The target is a bacterial alcohol dehydrogenase iron-type/glycerol dehydrogenase GldA domain-containing protein.

Target sequence: MDYKETIDVLLADFKQGRFIYGENCMGEVGDAVASYGTKAILIRNQFPGIDPLLTPLRSSLHLAGVELILESIDVIRPNAPEEDLLRTAKFLKETQHDVVISMGGGSTIDAVKAAIVLDVLGGEIEDYFGVGKVTETLEKMEKILTPHVAIQTAASSAAHLTKYSNITNLETSQKKLIVDEAIVPQVPVLD

Starting minibinder sequence: MSLRSLLRFGRIILGIFERIARLYERNGETDDARHLRRLVRKMRKAVRDASRDVRAEERAERRRR

In silico complex, binder last:
């Protein structure tokens, strides 16, 4: 039996679509992003050891004809505060783009899920907390979310695979949750 | 990809699935949790089978010396 094929079948049973994983898999990301368009925004954190991931990422995007038209670094603080995702949504609204790439841990990926929702659908973040609110609004407005490629850099996080976005209100210290299949990243990446 | 490398990624994915299953349970997603626990069981089997094949391959390599 081919064990890679077995793993791929089990991943497909869990998450339909492309899941990029493996040693040095960042070279595969450019083609996956290019399937959605040629203008990408990268929202990422800075950390020691990021350069060995960024170099092949940038090369693969360039080779696939994808332009990084905006790169925002360290705009999402731990626990994905509402203020940070609101600012990120503003960056998305002000920049024409085909795809959003998040690169970081769970806070970054979750915040970008929410920022995409606000960019596409508008309203207030409170409109989307709870179950199925994003899908309801997408159907009403006849829209689809911008594709999201999520590059997970924290081994303990599953945010690149889930329908959850966990957001913190810093004034109340409350965490609130968006629960919706529509926010699951189209392409999760694990290197 | 080598069988050892594949085994390592299988273990990482298993840990991710277990974490997601716990998230589903905390949020009352009982059907999703049950489905994912079945996938966890299948992944554990695949990891065990791969581990056996790695050990068998290593024994065969030693015999060829």
């Amino acid at each position: 039996m081919d064990y890679k094929e077995t793993i791929d079948v089990l991943l497909a049973d869990f998450k339909q679509g492309r899941f990029i994983y493996g040693e040095n898999c960042m070279g595969e990301v450019g083609d996956a992003v290019a399937s959605y368009g040629t203008k990408a925004i990268l929202i990422r954190n800075q950390f020691p050891g990021i350069d060995p991931l960024l170099t092949p990422l940038r090369s693969s995007l360039h080779l696939a004809g994808v332009e990084l038209i905006l790169e925002s670094i360290d705009v999402i603080r731990p626990n994905a505060p509402e203020e940070d995702l609101l600012r990120t949504a503003k960056f998305l609204k002000e920049t024409q783009h085909d795809v959003v790439i998040s690169m970081g841990g769970g806070s970054t990926i979750d915040a970008v899920k929410a920022a995409i929702v606000l960019d596409v659908l508008g309203g207030e973040i409170e409109d989307y907390f709870g179950v199925g609110k994003v899908t309801e609004t997408l159907e009403k407005m006849e829209k689809i979310l911008t594709p999201h490629v999520a590059i997970q850099t924290a081994a303990s996080s599953a945010a690149h695979l889930t329908k959850y976005s966990n957001i913190t209100n810093l004034e109340t210290s409350q965490k609130k949750l968006i629960v919706d299949e529509a926010i699951v990243p189209q392409v999760p990446v694990l290197d | 990809m080598s069988l050892r490398s594949l085994l390592r990624f299988g273990r990482i994915i298993l840990g991710i699935f277990e974490r997601i299953a716990r998230l589903y349970e905390r949020n009352g997603e009982t059907d999703d949790a049950r489905h994912l626990r079945r996938l966890v069981r299948k992944m554990r089997k695949a990891v065990r089978d791969a581990s056996r094949d790695v050990r068998a391959e290593e024994r065969a390599e030693r015999r060829r010396r």

All structures and binding effects here are computed estimates, and it would take experiments to confirm them.

So here's the deal with the R19E/I20P variant: it was predicted to bind worse than the starting design. Both mutations sat in the binder's first helix. Neither sequence could be placed on the target with confidence, so there were no contacts to compare. Proline tends to break helices, and R19E reversed a charge, but their effects could not be separated. The starting sequence remained the working design.

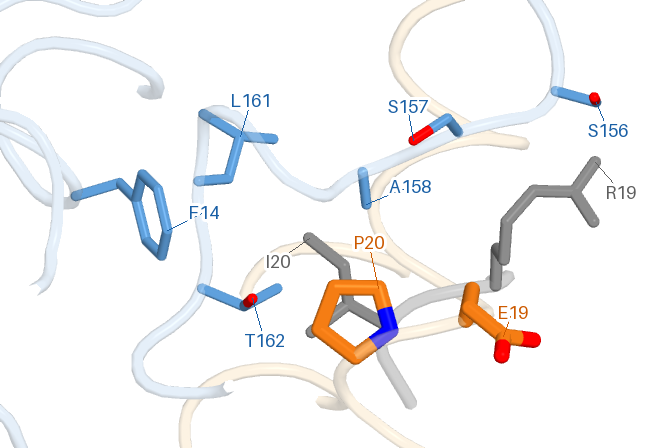
Binder mutations R19E/I20P with target residues F14, S156, S157, A158, L161 and T162, showing old side chains in gray, new ones in orange and the target's residues in blue. These views use one predicted model apiece and draw its polar contacts as dashes; the text follows the consensus of the predictions, so the two can differ.

Carrying F17V, the binder was expected to bind worse than the working design. This first-helix position had no reliable contacts before or after the change. Valine offers less hydrophobic surface than phenylalanine and is less comfortable in a helix, either of which might have mattered. F17 was kept.

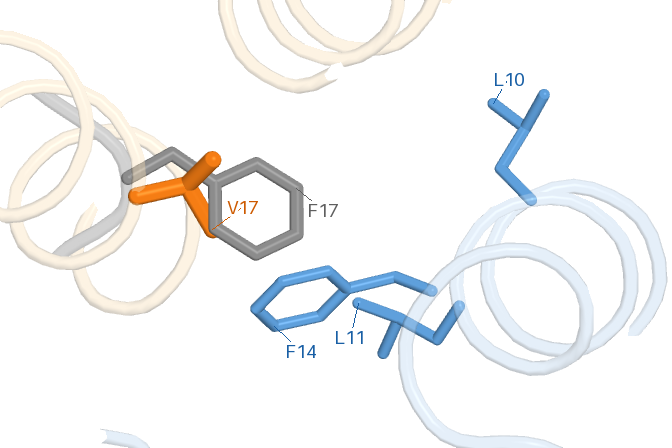
Binder mutation F17V with target residues L10, L11 and F14.

The L3M/E29K variant's predicted binding underperformed the working design's. L3M put a more flexible side chain near the start of the first helix, while E29K turned a negative charge positive in the loop between the helices. The pose stayed uncertain, so contacts could not explain the decline. Both mutations were dropped.

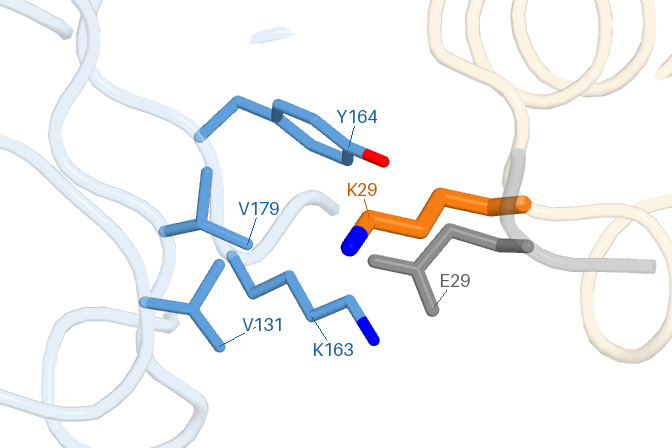
Binder mutation E29K with target residues V131, K163, Y164 and V179.

Note on E29Q: computed binding stayed about the same. Glutamine kept the shape of the loop's glutamate without its charge, and it made a hydrogen bond to target Y164, where E29 had shown no dependable contact. That bond brought no clear advantage, and the working design did not change.

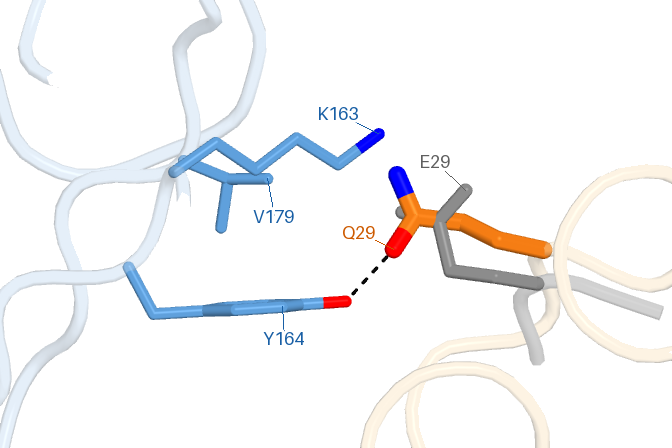
Binder mutation E29Q with target residues K163, Y164 and V179.

Here's the deal with L6G/M43F: its modelled binding was about level with the working design's. The variant removed a hydrophobic side chain from the first helix and put an aromatic ring on the second. With no trustworthy pose, there was no telling whether both mutations were neutral or one offset the other. Neither was carried forward.

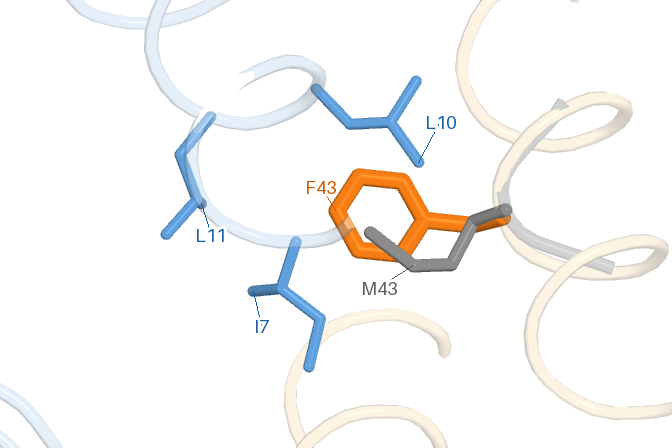
Binder mutation M43F with target residues I7, L10 and L11.

Carrying L23I, the binder was predicted to bind much like the working design. This late first-helix position kept its size and hydrophobic character, with the side chain's branch moved closer to the backbone. The binder's placement remained unresolved, and L23 stayed.

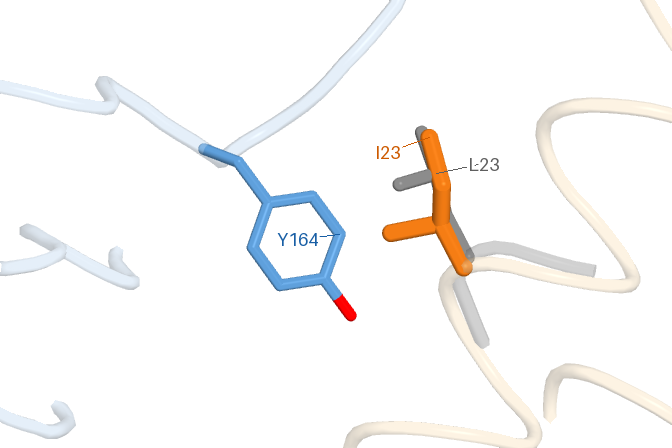
Binder mutation L23I with target residue Y164.

The F9H/A46K variant's expected binding fell short of the working design's. F9H made a first-helix ring smaller and more polar, and A46K put a long, charged side chain on the second helix. Lost hydrophobic character could have been the cost, but neither position had reliable contacts to support that idea. The pair was discarded.

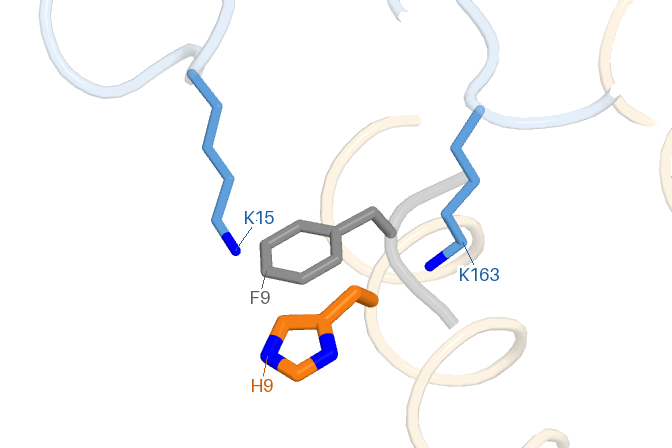
Binder mutation F9H with target residues K15 and K163, with the old binder laid onto the new pose.

Note on D49L: predicted binding stayed roughly put. Replacing this second-helix aspartate with leucine traded a negative charge for hydrophobic surface, yet the binder still found no well-defined position on the target. The working design kept D49.

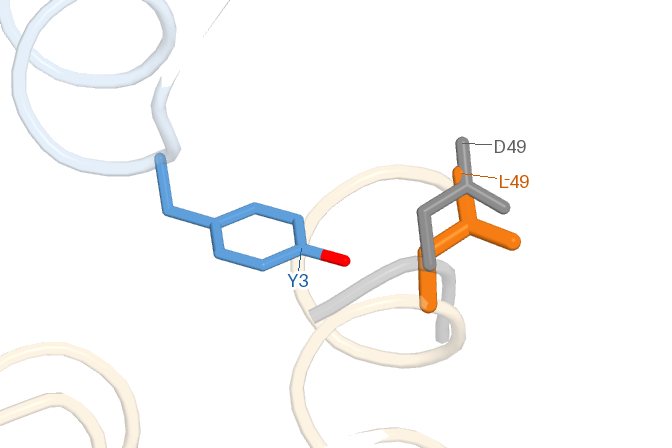
Binder mutation D49L with target residue Y3.

So here's the deal with D49L/D53F: it was computed to bind worse than the working design. The variant replaced aspartates one turn apart on the second helix with hydrophobic residues, and the pose was again uncertain. Since D49L alone had been about neutral, the decline probably came from D53F or from the combination. Both aspartates stayed.

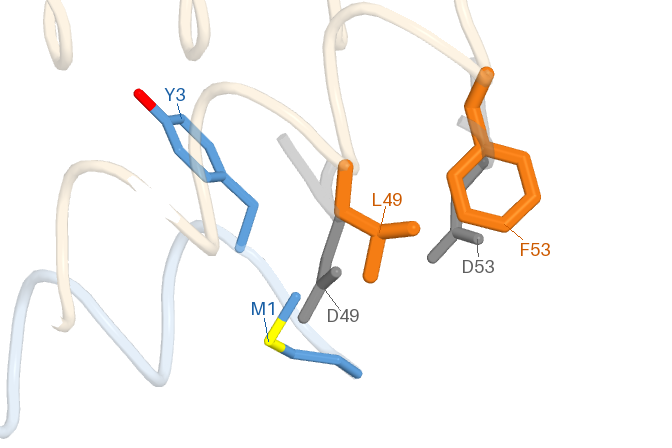
Binder mutations D49L/D53F with target residues M1 and Y3.

Carrying E29F/M43F, the binder was expected to bind about as well as the working design. Phenylalanine replaced both the loop glutamate and a second-helix methionine, but the added rings established no dependable contacts. The starting sequence was still the working design.

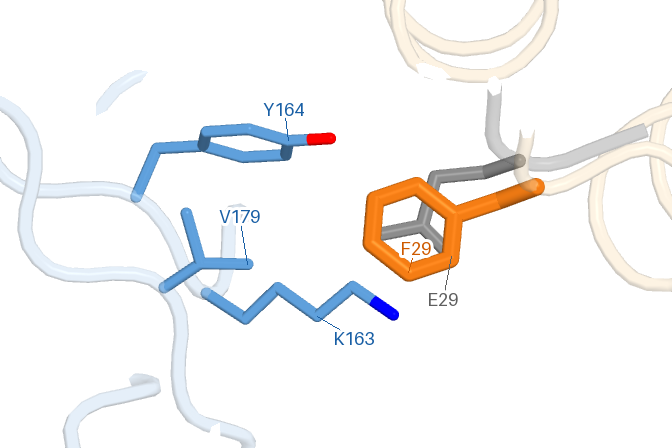
Binder mutation E29F with target residues K163, Y164 and V179.

The R19Q variant's predicted binding far outperformed the working design's. Where R19 had no reliable placement, Q19 reached from the first helix to hydrogen bond with the backbone of target S156 and A158. Glutamine's neutral amide can both donate and accept hydrogen bonds, which plausibly suited the backbone of this target loop. Shedding arginine's length and charge may also have helped. The earlier R19E had removed the positive charge too, but it added a negative one and came with a proline, so it was no clean comparison. R19Q became the working design.

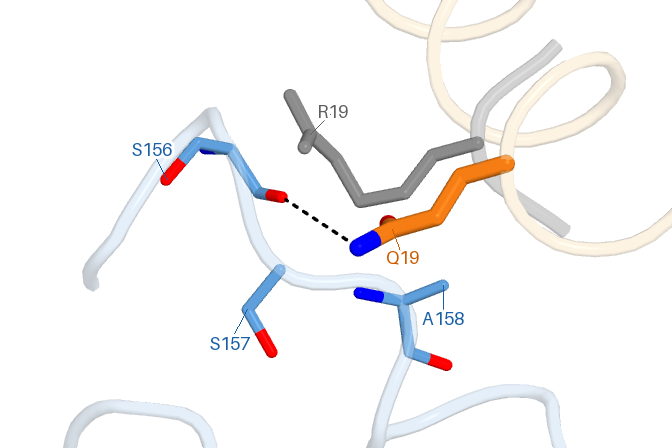
Binder mutation R19Q with target residues S156, S157 and A158.

Note on A50W: modelled binding went down sharply. In the working design, A50 on the second helix rested against target Y3. Tryptophan kept that contact and extended to T6 and I7 along the same target helix. Nearby, binder D53 gained a hydrogen bond to Y3, while binder A46 lost touch with it. The added contacts did not explain the drop, though the large, rigid ring may have forced an awkward fit. The mutation was dropped.

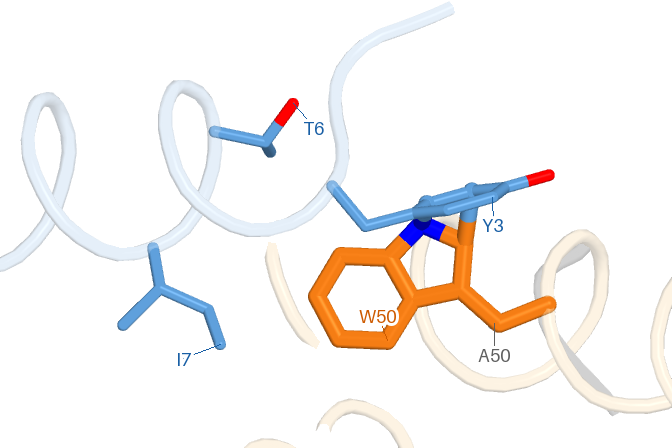
Binder mutation A50W with target residues Y3, T6 and I7.

Here's the deal with S5H/L7F: it was predicted to bind far worse than the working design. Both positions lay early in the first helix. S5 had sat against target E23 and hydrogen bonded to it, whereas histidine held no consistent contact. L7 had only grazed target Y3, and F7 made a backbone hydrogen bond to it. Elsewhere, binder I20 gained contact with target L161, and binder L3 came away from Y3. Losing the serine's bond was a plausible cost, but the phenylalanine could also have unsettled the fit. Neither mutation was kept.

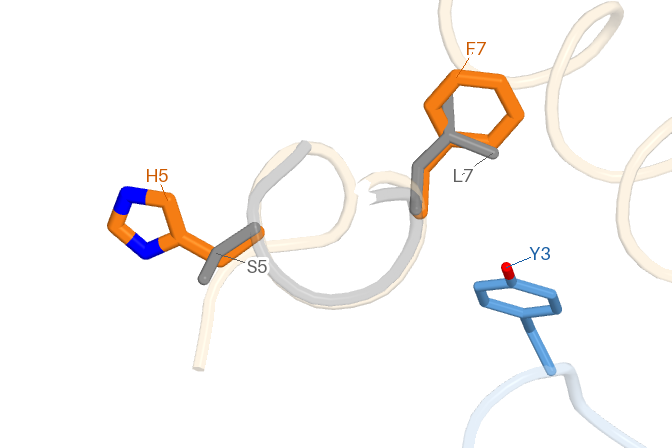
Binder mutations S5H/L7F with target residue Y3, with the old binder laid onto the new pose.

Carrying L39R, the binder was expected to bind far worse than the working design. L39, on the second helix, had nestled against target D13 and F14. With arginine there, the binder could no longer be placed with confidence. A positive charge might seem a good partner for D13, but the result suggested that hydrophobic contact with F14 mattered more. L39 stayed.

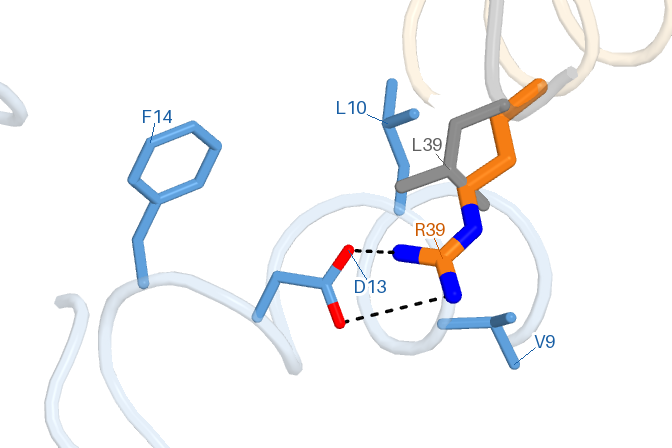
Binder mutation L39R with target residues V9, L10, D13 and F14.

The L23M/A50L variant's computed binding outperformed the working design's by a wide margin. On the first helix, M23 lay against target Y164, as leucine had. On the second, L50 kept alanine's contact with target Y3. Around them, binder I13 gained contact with target Y21, and binder D49 settled against Y3 and made a backbone hydrogen bond to it. Binder A46 lost contact with Y3, and Q19 gave up its bonds to the backbone of S156 and A158, so those bonds were apparently dispensable here.

Flexible methionine may have fitted Y164's ring better, and leucine may have covered more of Y3 than alanine without tryptophan's bulk. Neither mutation was tested alone, so the credit belonged to the pair, and both were carried forward.

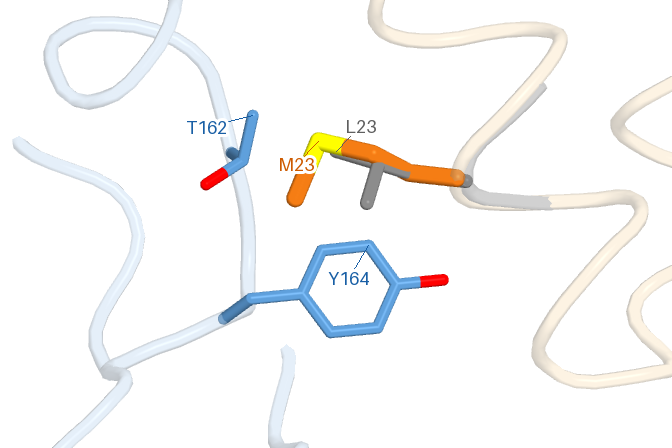
Binder mutation L23M with target residues T162 and Y164.

The best design overall was R19Q/L23M/A50L, with a confidently modelled interface and far better predicted binding than the starting design.

Final sequence: MSLRSLLRFGRIILGIFEQIARMYERNGETDDARHLRRLVRKMRKAVRDLSRDVRAEERAERRRR

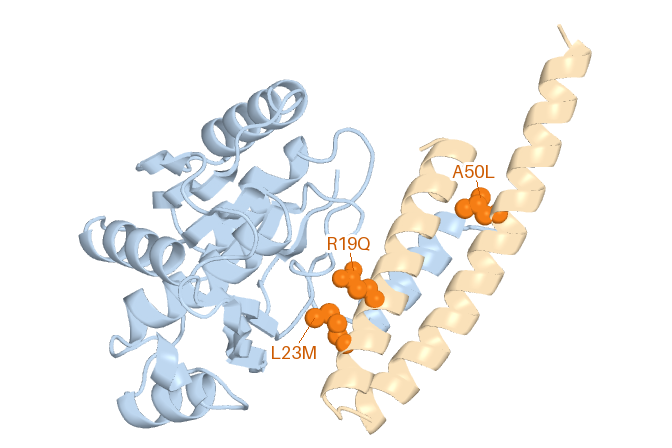
The whole final complex, with the target in pale blue, the binder in pale orange and the side chains changed by R19Q/L23M/A50L as orange spheres.

For this target, the predictions favored a hydrophobic face shared between the binder's helices. Binder L6, I13, F17, L36, L39, K42 and M43 together covered the target helix bearing I7, L10, L11 and F14, with leucine strongly preferred to arginine at 39. Binder F9 lay across target Y21, G22, E23, L190 and D191, while I12, I16 and I20 followed the target loop containing A155, A158 and T162. Many of these positions were never varied alone, so their roles were read from the final model.

The target's tyrosines were best served by medium-sized hydrophobic residues with polar neighbors. Binder M23, Y24 and N27 met Y164, while D49, L50 and D53 gathered around Y3. Other polar contacts included binder S5 hydrogen bonding to target E23, H35 doing the same with target D13, and the acidic E29 and D32 forming salt bridges with target K163. At binder position 19, neutral glutamine was strongly favored over arginine, even though its hydrogen bonds did not persist.

The predictions argued against a charge at binder position 39, a ring as large as tryptophan at 50, and shrinking F17 to valine. They also disfavored R19E/I20P, L3M/E29K, F9H/A46K, D49L/D53F and S5H/L7F as pairs. Extra contacts alone did not ensure better predicted binding, and the favored changes were modest ones that left the hydrophobic face intact.